Mutating an antibody Fv against a Bacteroidales acyl carrier protein

The target is an acyl carrier protein from Bacteroidales: IFTMEINEFIEKFAEVVEVEDASALNADTKFRDLDEWSSLAGLSVITMFDEDFNVELTVAEFRQAVTVGDLYNMLEK

The starting Fv, numbered sequentially along each chain, is: VH: EVQLQESGPSLVKPSQTLSLTCSVTGDSITKGSWNWIRKFPGNKLEYMGYIIYSGGTYYNPSLESRISITRDTSKNQYYLQLNSVTTEDTATYFCARDGSLTLGGYWGQGTTLTVSS VL: QAVVTQESALTTSPGETVTLTCRSSTGAVANRYVANWVQEKPDHLFTGLIGGTSNRLPGVPARFSGSLIGDKAALTITGAQTEDEAIYFCALLSEDDYVFGGGTKLTVL

Predicted starting complex, target first:
């Protein structure tokens, strides 16, 4: 059973994407709309899943996510 | 050790629908992402599309009007359907599974399709 | 859509170090993509080698390494062996693009 809370995930996500204010993010945030977002940010998030959470997330799976909550739910896919 | 095996006809007539099956062992298709890729005579590879664990799909825009990728999780198989084939669809068709940041970490042996009258 | 360019053919000898490159028409690979390398041996035997630009896949010999050199992605074989004779394809991945190069035929004499 995965035990990380969504707020903890959001903090990790914000760090990886280099979002300056993590408190502005929530589960409904459409992450591609963030000013900091780039295609490289997406690749960094995939790397975070592997290195920090030991979860294999493919580019294809990542493409299907829209919100930060979608990504969080993929920790338990 | 994930293994993928393509199956289907080796010869199809123009205007018919090509249907191929990828049988997967050693891993469940309810996880990860599962691709179709083809290699033309002359050694050019074309990425065709994928299906992922949730059932979501992506299709190469050049094929979007003709392609469908589906699955049967109870059989651990996923499928390629390509409508209205022409001789330009003659190729070897591969199924492949991605890893993280990795396209085609595991490939099937390929199945050669000829489109000919 | 990006055009991905590789050398069409390279020749090396056993024990030599050879580097294959992969360039995008859209600019420096490092700015937009991760690179992947797959090996094709006769007949249609495809094996993934490198993902994430530099990460060797499980079971891939250590002589294969991936890197960035200038604007390009590179596959380096340090100490080439005769069984390395093959066609090597790169693929450049971003969330928008999934594009293969034309392949490099490596001959090991």

All structures and outcomes here are computed predictions, not measurements, and real binding may differ.

The first variant changes heavy glycine 32 to serine in CDR-H1 and heavy aspartate 98 to isoleucine in CDR-H3, and it is predicted to bind more weakly. In the starting design, the backbone of heavy Gly32 hydrogen bonds to target Glu61, while heavy Asp98 rests against target Thr58. The mutant cannot be placed reliably on the target, so there are no new contacts to interpret and neither mutation can be singled out. The starting design remains the incumbent.

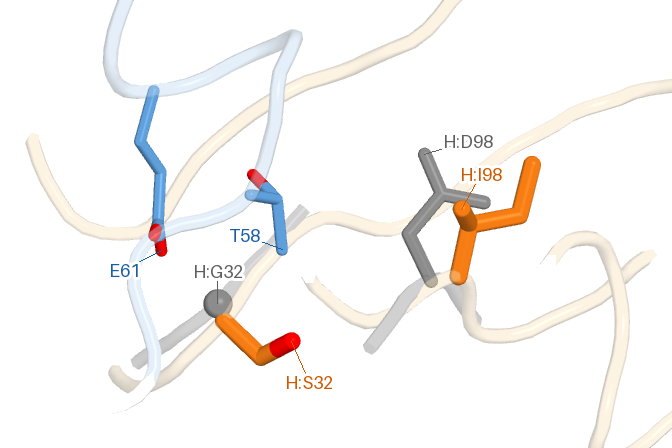
Heavy glycine 32 to serine and aspartate 98 to isoleucine, with old side chains in gray, new ones in orange, and target Thr58 and Glu61 in blue. Dashes in these pictures mark polar contacts in a single prediction; some don't hold up in repeat predictions, and the text doesn't count them.

In CDR-L3, light aspartate 96 to tyrosine and light tyrosine 98 to threonine are together predicted to be beneficial. Light Asp96 only grazed target Arg63, whereas the new tyrosine lies against target Ser39. Light Tyr98 leaned on target Val59 and Arg63, and the smaller threonine hydrogen bonds to that arginine instead.

The backbones of light Asp97 and heavy Thr57 also gain hydrogen bonds to target Arg63 and Gln64, respectively, and light Glu95 meets target Gly42, although light Val34 leaves target Leu43. The loop may be settling better around the arginine, but the credit belongs to the pair. Both mutations enter the incumbent.

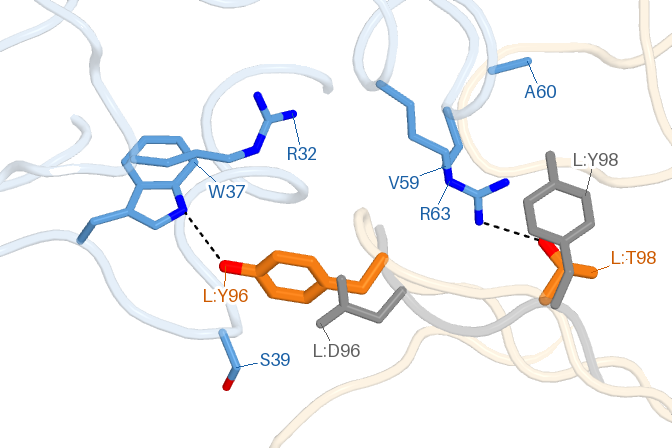
Light tyrosine 98 to threonine and aspartate 96 to tyrosine, with target residues including Ser39, Val59 and Arg63.

With light glutamate 95 to glutamine, the modelled interface improves. The glutamate formed a salt bridge with target Arg32, hydrogen bonded to target Trp37, lay against target Gly42 and Phe62, and bound target Arg63 through its backbone. Glutamine gives up the salt bridge but keeps the rest, adding packing against target Trp37 and hydrogen bonds to the backbone of target Ser38, Ser39 and Gly42. Elsewhere, heavy Asp98 eases off target Thr58.

The likely reason is that an amide can both donate and accept hydrogen bonds, while a carboxylate only accepts. That would suit the exposed backbone where this target loop runs into a helix. The glutamine is carried forward.

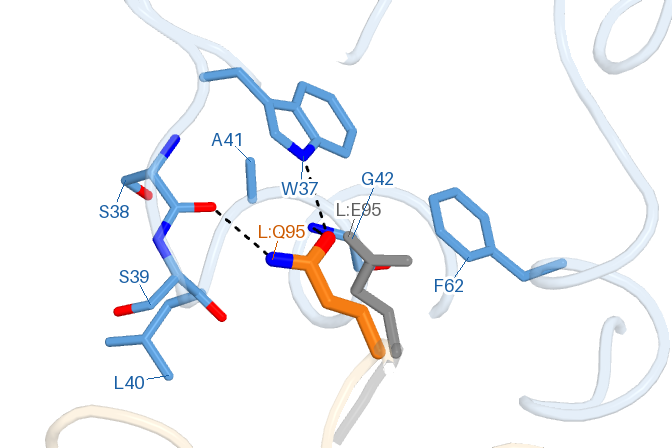
Light glutamate 95 to glutamine, beside target Trp37 through Gly42 and Phe62.

Combining heavy leucine 101 to phenylalanine in CDR-H3 with light asparagine 31 to phenylalanine in CDR-L1 is predicted to diminish binding sharply. Heavy Phe101 keeps the leucine's contact with target Ile46 and reaches target Leu43, as does light Val34. However, light position 31 loses its backbone hydrogen bond to target Ser39, light Gln95 loses its hold on target Gly42, and heavy Ser33 no longer packs against target Thr58. The extra hydrophobic contact apparently cannot make up for these losses, and the incumbent stands.

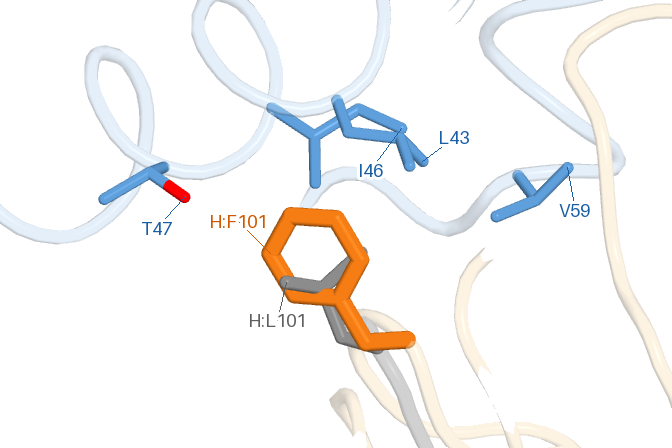
Heavy leucine 101 to phenylalanine, with target Leu43, Ile46, Thr47 and Val59.

A variant with heavy serine 100 to glycine and light glutamine 95 to glutamate is predicted to bind more weakly. In CDR-H3, heavy position 100 pairs backbone to backbone with target Val59, and glycine preserves this bond. Light Glu95 recovers the salt bridge to target Arg32 but drops the bonds to the backbone of target Ser38, Ser39 and Gly42, and light Asn31 also releases target Ser39. The reversion is the likelier cause, since it undoes a gain seen in isolation. Neither mutation is kept.

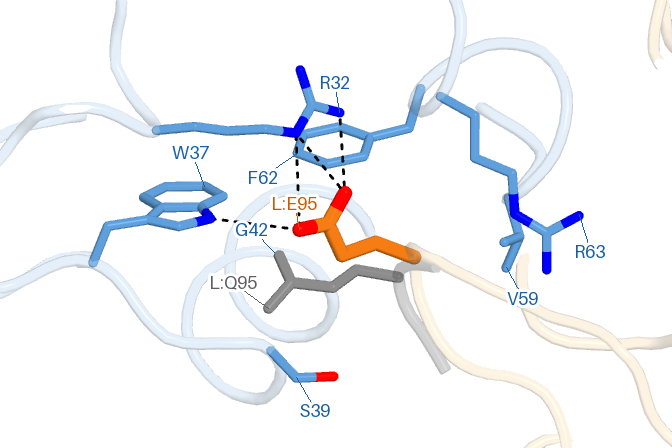
Light glutamine 95 to glutamate, with target residues including Arg32, Trp37, Ser39 and Gly42.

Light serine 94 to threonine, alone in CDR-L3, is predicted to be strongly deleterious. Either residue hydrogen bonds to target Arg63 through its backbone, but neighbouring light Gln95 loses its bonds to the backbone of target Ser39 and Gly42, and light Asn31 loses its bond to target Ser39. Some packing appears elsewhere, including heavy Tyr50 against target Gln64, without compensating. The added methyl group probably nudges the loop and misaligns the glutamine. Serine stays.

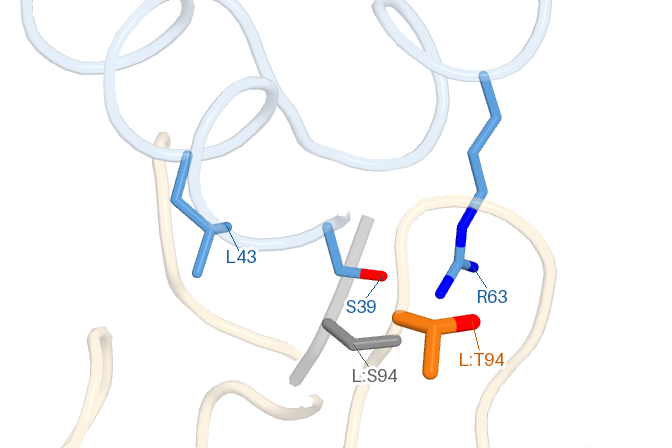
Light serine 94 to threonine, near target Ser39, Leu43 and Arg63.

When the mutation is light glutamine 95 to histidine, the modelled interface deteriorates badly. The ring fits against target Trp37, Ser39, Gly42 and Phe62 and still bonds to the backbone of target Ser39. Gone are the hydrogen bonds to target Trp37, Ser38, Gly42 and Arg63. A rigid imidazole can occupy the site, but presumably cannot put its donor and acceptor where the flexible glutamine does. The incumbent is unchanged.

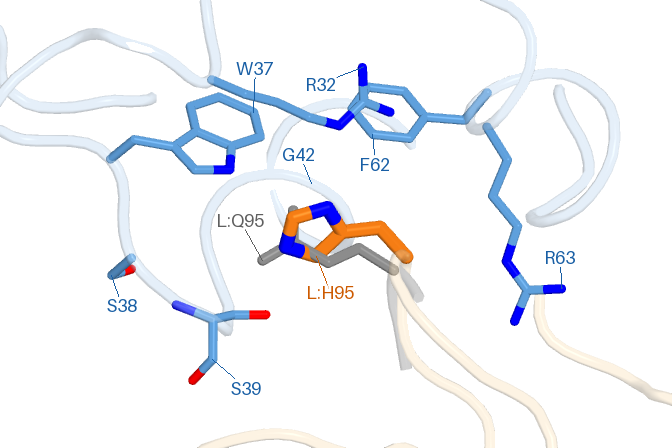
Light glutamine 95 to histidine, among target residues including Trp37, Ser38, Ser39, Gly42 and Phe62.

Light asparagine 31 to serine, paired with light glutamine 95 to glutamate, is predicted to diminish binding. Light Ser31 lacks the asparagine's backbone bond to target Ser39 and merely brushes target Leu40. The glutamate again trades the bonds to the target backbone for the salt bridge with target Arg32. Light Tyr96 picks up a hydrogen bond to target Trp37 and contact with target Ser39, but this seems too little to offset the trade, and the pair is dropped.

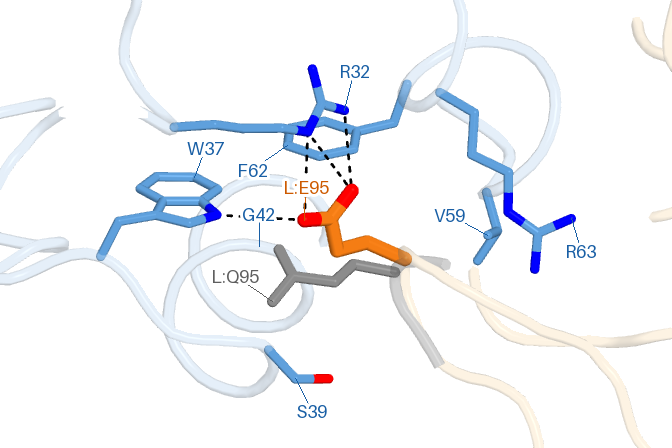
Light glutamine 95 to glutamate, shown with target residues including Arg32, Trp37, Phe62 and Arg63.

Heavy glycine 105 to leucine, toward the end of CDR-H3, is predicted to boost binding. Neither residue makes lasting contact with the target, and no contacts are gained or lost elsewhere, so the interface does not explain the result. Leucine might restrict the loop's flexibility or improve packing within the Fv, though that is conjecture. This variant becomes the incumbent.

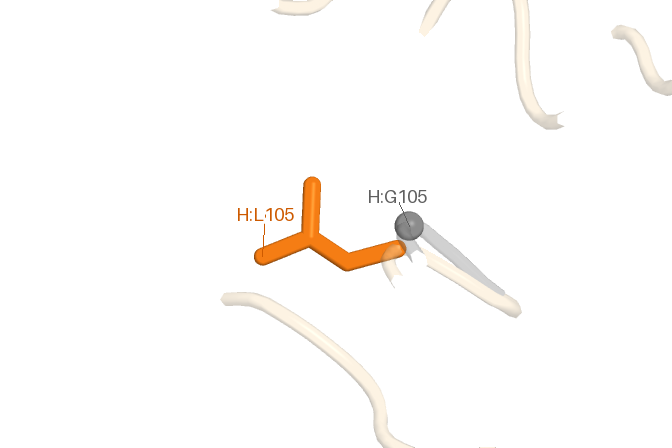
Heavy glycine 105 to leucine, with no target residue close enough to be drawn.

Nearby in the same loop, heavy leucine 103 to phenylalanine is predicted to be neutral. Neither side chain engages the target consistently, and the only addition is a contact between light Leu93 and target Val59. The position seems to accept either hydrophobic residue, and the incumbent keeps its leucine.

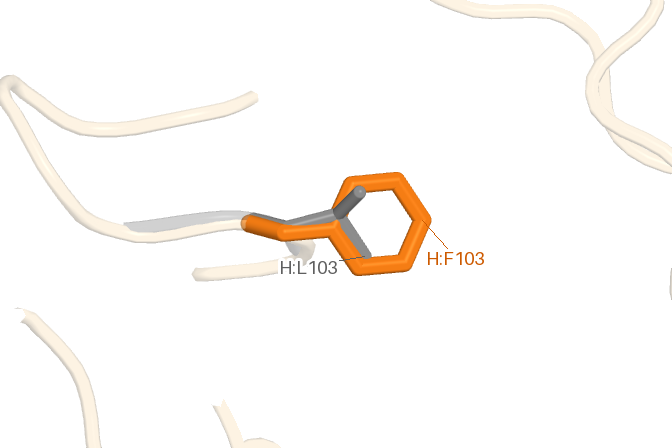
Heavy leucine 103 to phenylalanine, with no target residue within drawing range.

Heavy aspartate 98 to tyrosine plus light glutamine 95 to tyrosine gives a variant predicted to bind far more weakly. In the incumbent, heavy Asp98 only skims target Glu56 and Thr58, while light Gln95 holds its network around target Trp37. No trustworthy arrangement of the mutant complex emerges. Replacing the amide with a large ring is a plausible cause, given the histidine result, but the heavy mutation may contribute too. Both are discarded.

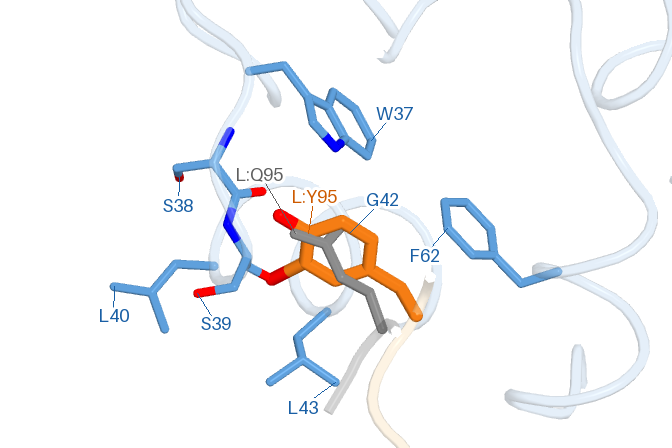
Light glutamine 95 to tyrosine, with target residues including Trp37, Ser39, Leu43 and Phe62.

The modelled interface deteriorates greatly with heavy glycine 32 to histidine and light serine 94 to phenylalanine. Heavy His32, like the glycine, stays at the fringe of target Glu56 and Glu61, and it also brushes target Lys77. Light Phe94 retains the backbone bond to target Arg63, but light Gln95 loses its packing against target Trp37 and its bonds to the backbone of target Ser38 and Ser39. A few new heavy chain contacts do not rescue it. As with threonine, a larger residue at light position 94 may disturb its neighbour, although the histidine cannot be cleared. The incumbent holds.

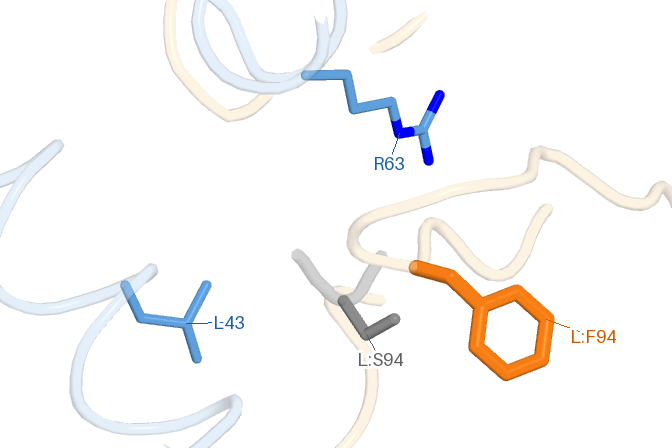
Light serine 94 to phenylalanine, near target Leu43 and Arg63.

Light glutamine 95 to glutamate and light tyrosine 96 to aspartate, which restore two starting residues, are predicted to be deleterious. Light Glu95 bridges to target Arg32 and retains target Phe62 and Arg63, but loses the contacts with target Trp37, Ser38, Ser39 and Gly42. Light position 96 is marginal either way, since the tyrosine by now only grazes target Trp37 and Arg63, and the aspartate only grazes target Ser39 and Arg63. Loss of the glutamine is again the simplest reading, and neither reversion is adopted.

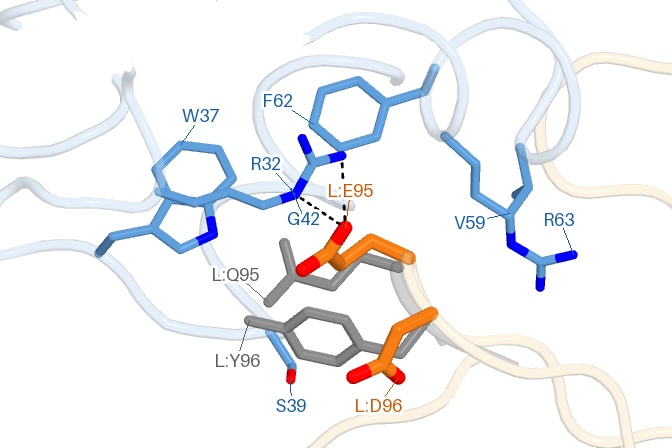
Light glutamine 95 to glutamate and tyrosine 96 to aspartate, with target residues including Arg32, Trp37, Ser39 and Arg63.

In CDR-H2, heavy isoleucine 52 to phenylalanine is predicted to diminish binding severely. Both side chains sit against target Ala60, Glu61 and Gln64, on one face of a helix. With the ring present, heavy Tyr50 loses its hydrogen bond to the backbone of target Ala60, while heavy Ser100 gains one to the backbone of target Leu57. The bulkier residue finds no new partners and may shift the helix against the heavy chain. Isoleucine is retained.

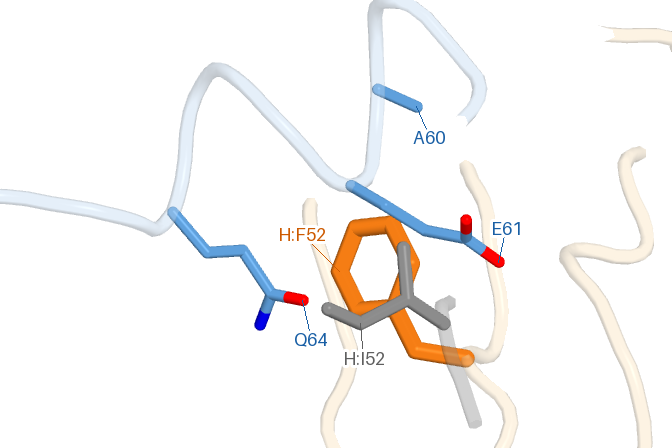
Heavy isoleucine 52 to phenylalanine, against target Ala60, Glu61 and Gln64.

With heavy glycine 56 to aspartate in CDR-H2 and light tyrosine 33 to methionine in CDR-L1, the Fv is predicted to bind much more weakly. Heavy Asp56 presses on target Gln64, which the glycine hardly reached. Light Tyr33 lay at the edge of target Leu40 and Leu43, and methionine only skirts the latter. Light Gln95 loses its backbone bond to target Arg63. These modest differences do not readily explain so large a drop, and neither mutation goes forward.

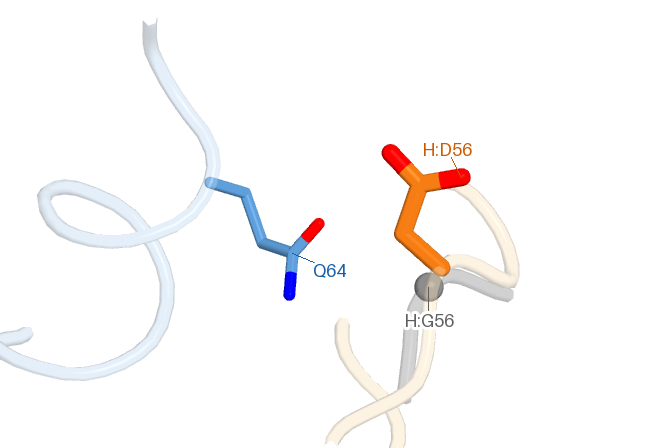
Heavy glycine 56 to aspartate, beside target Gln64.

On its own, heavy aspartate 98 to glycine is predicted to be highly deleterious. Both residues make only glancing contact with target Glu56 and Thr58, so the contacts offer no explanation. The aspartate may help shape CDR-H3, which would also fit the poorer variants carrying isoleucine or tyrosine here, though each of those had a second mutation. The aspartate stays.

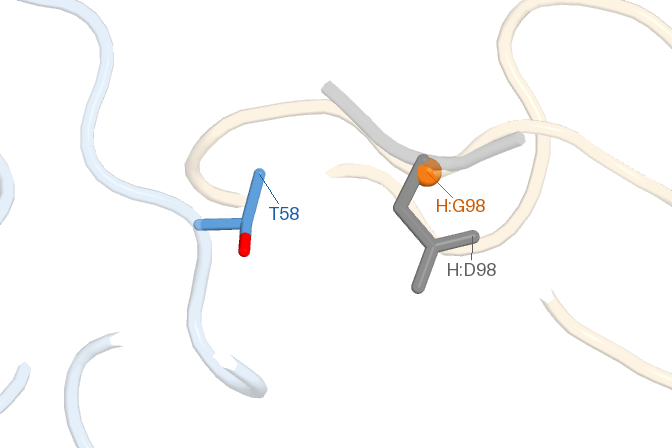
Heavy aspartate 98 to glycine, near target Thr58.

The best design overall carries light glutamate 95 to glutamine, light aspartate 96 to tyrosine, light tyrosine 98 to threonine and heavy glycine 105 to leucine. It is predicted to bind far more tightly than the start, with a confidently modelled interface.

Its sequence is: VH: EVQLQESGPSLVKPSQTLSLTCSVTGDSITKGSWNWIRKFPGNKLEYMGYIIYSGGTYYNPSLESRISITRDTSKNQYYLQLNSVTTEDTATYFCARDGSLTLGLYWGQGTTLTVSS VL: QAVVTQESALTTSPGETVTLTCRSSTGAVANRYVANWVQEKPDHLFTGLIGGTSNRLPGVPARFSGSLIGDKAALTITGAQTEDEAIYFCALLSQYDTVFGGGTKLTVL

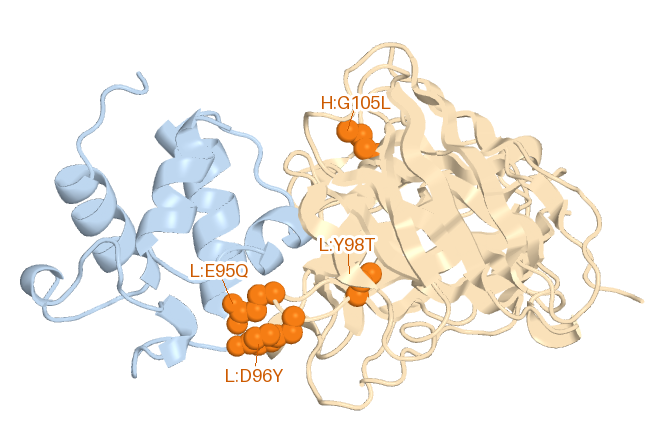
The whole final complex, with the target in pale blue, the binder in pale orange and side chains that differ from the start as orange spheres.

For this target, the predictions favor a neutral, flexible amide at light position 95, where glutamine nestles against target Trp37 and Phe62 and bonds to the backbone of target Ser38, Ser39 and Gly42. They favor a small serine beside it at light position 94, and light Tyr96 and Thr98 as a pair, with the threonine and the CDR-L3 backbone holding target Arg63.

On the heavy chain, the favored design covers the target helix from Ala60 to Gln64 with aromatic Tyr50 and Tyr53, compact aliphatic Ile52 and the backbone of Thr57. Heavy Ser33 hydrogen bonds to target Thr58, heavy Arg97 pairs with target Glu56, the backbone of heavy Ser100 meets that of target Val59, and heavy Leu101 covers target Ile46. Heavy Asp98 and Leu105 are both preferred to glycine despite little or no target contact.

The predictions argue against trading light Gln95 for a salt bridge or a ring, and against enlarging light Ser94 or heavy Ile52. Added bulk at the interface tends to fare poorly when it costs hydrogen bonds to the target's backbone.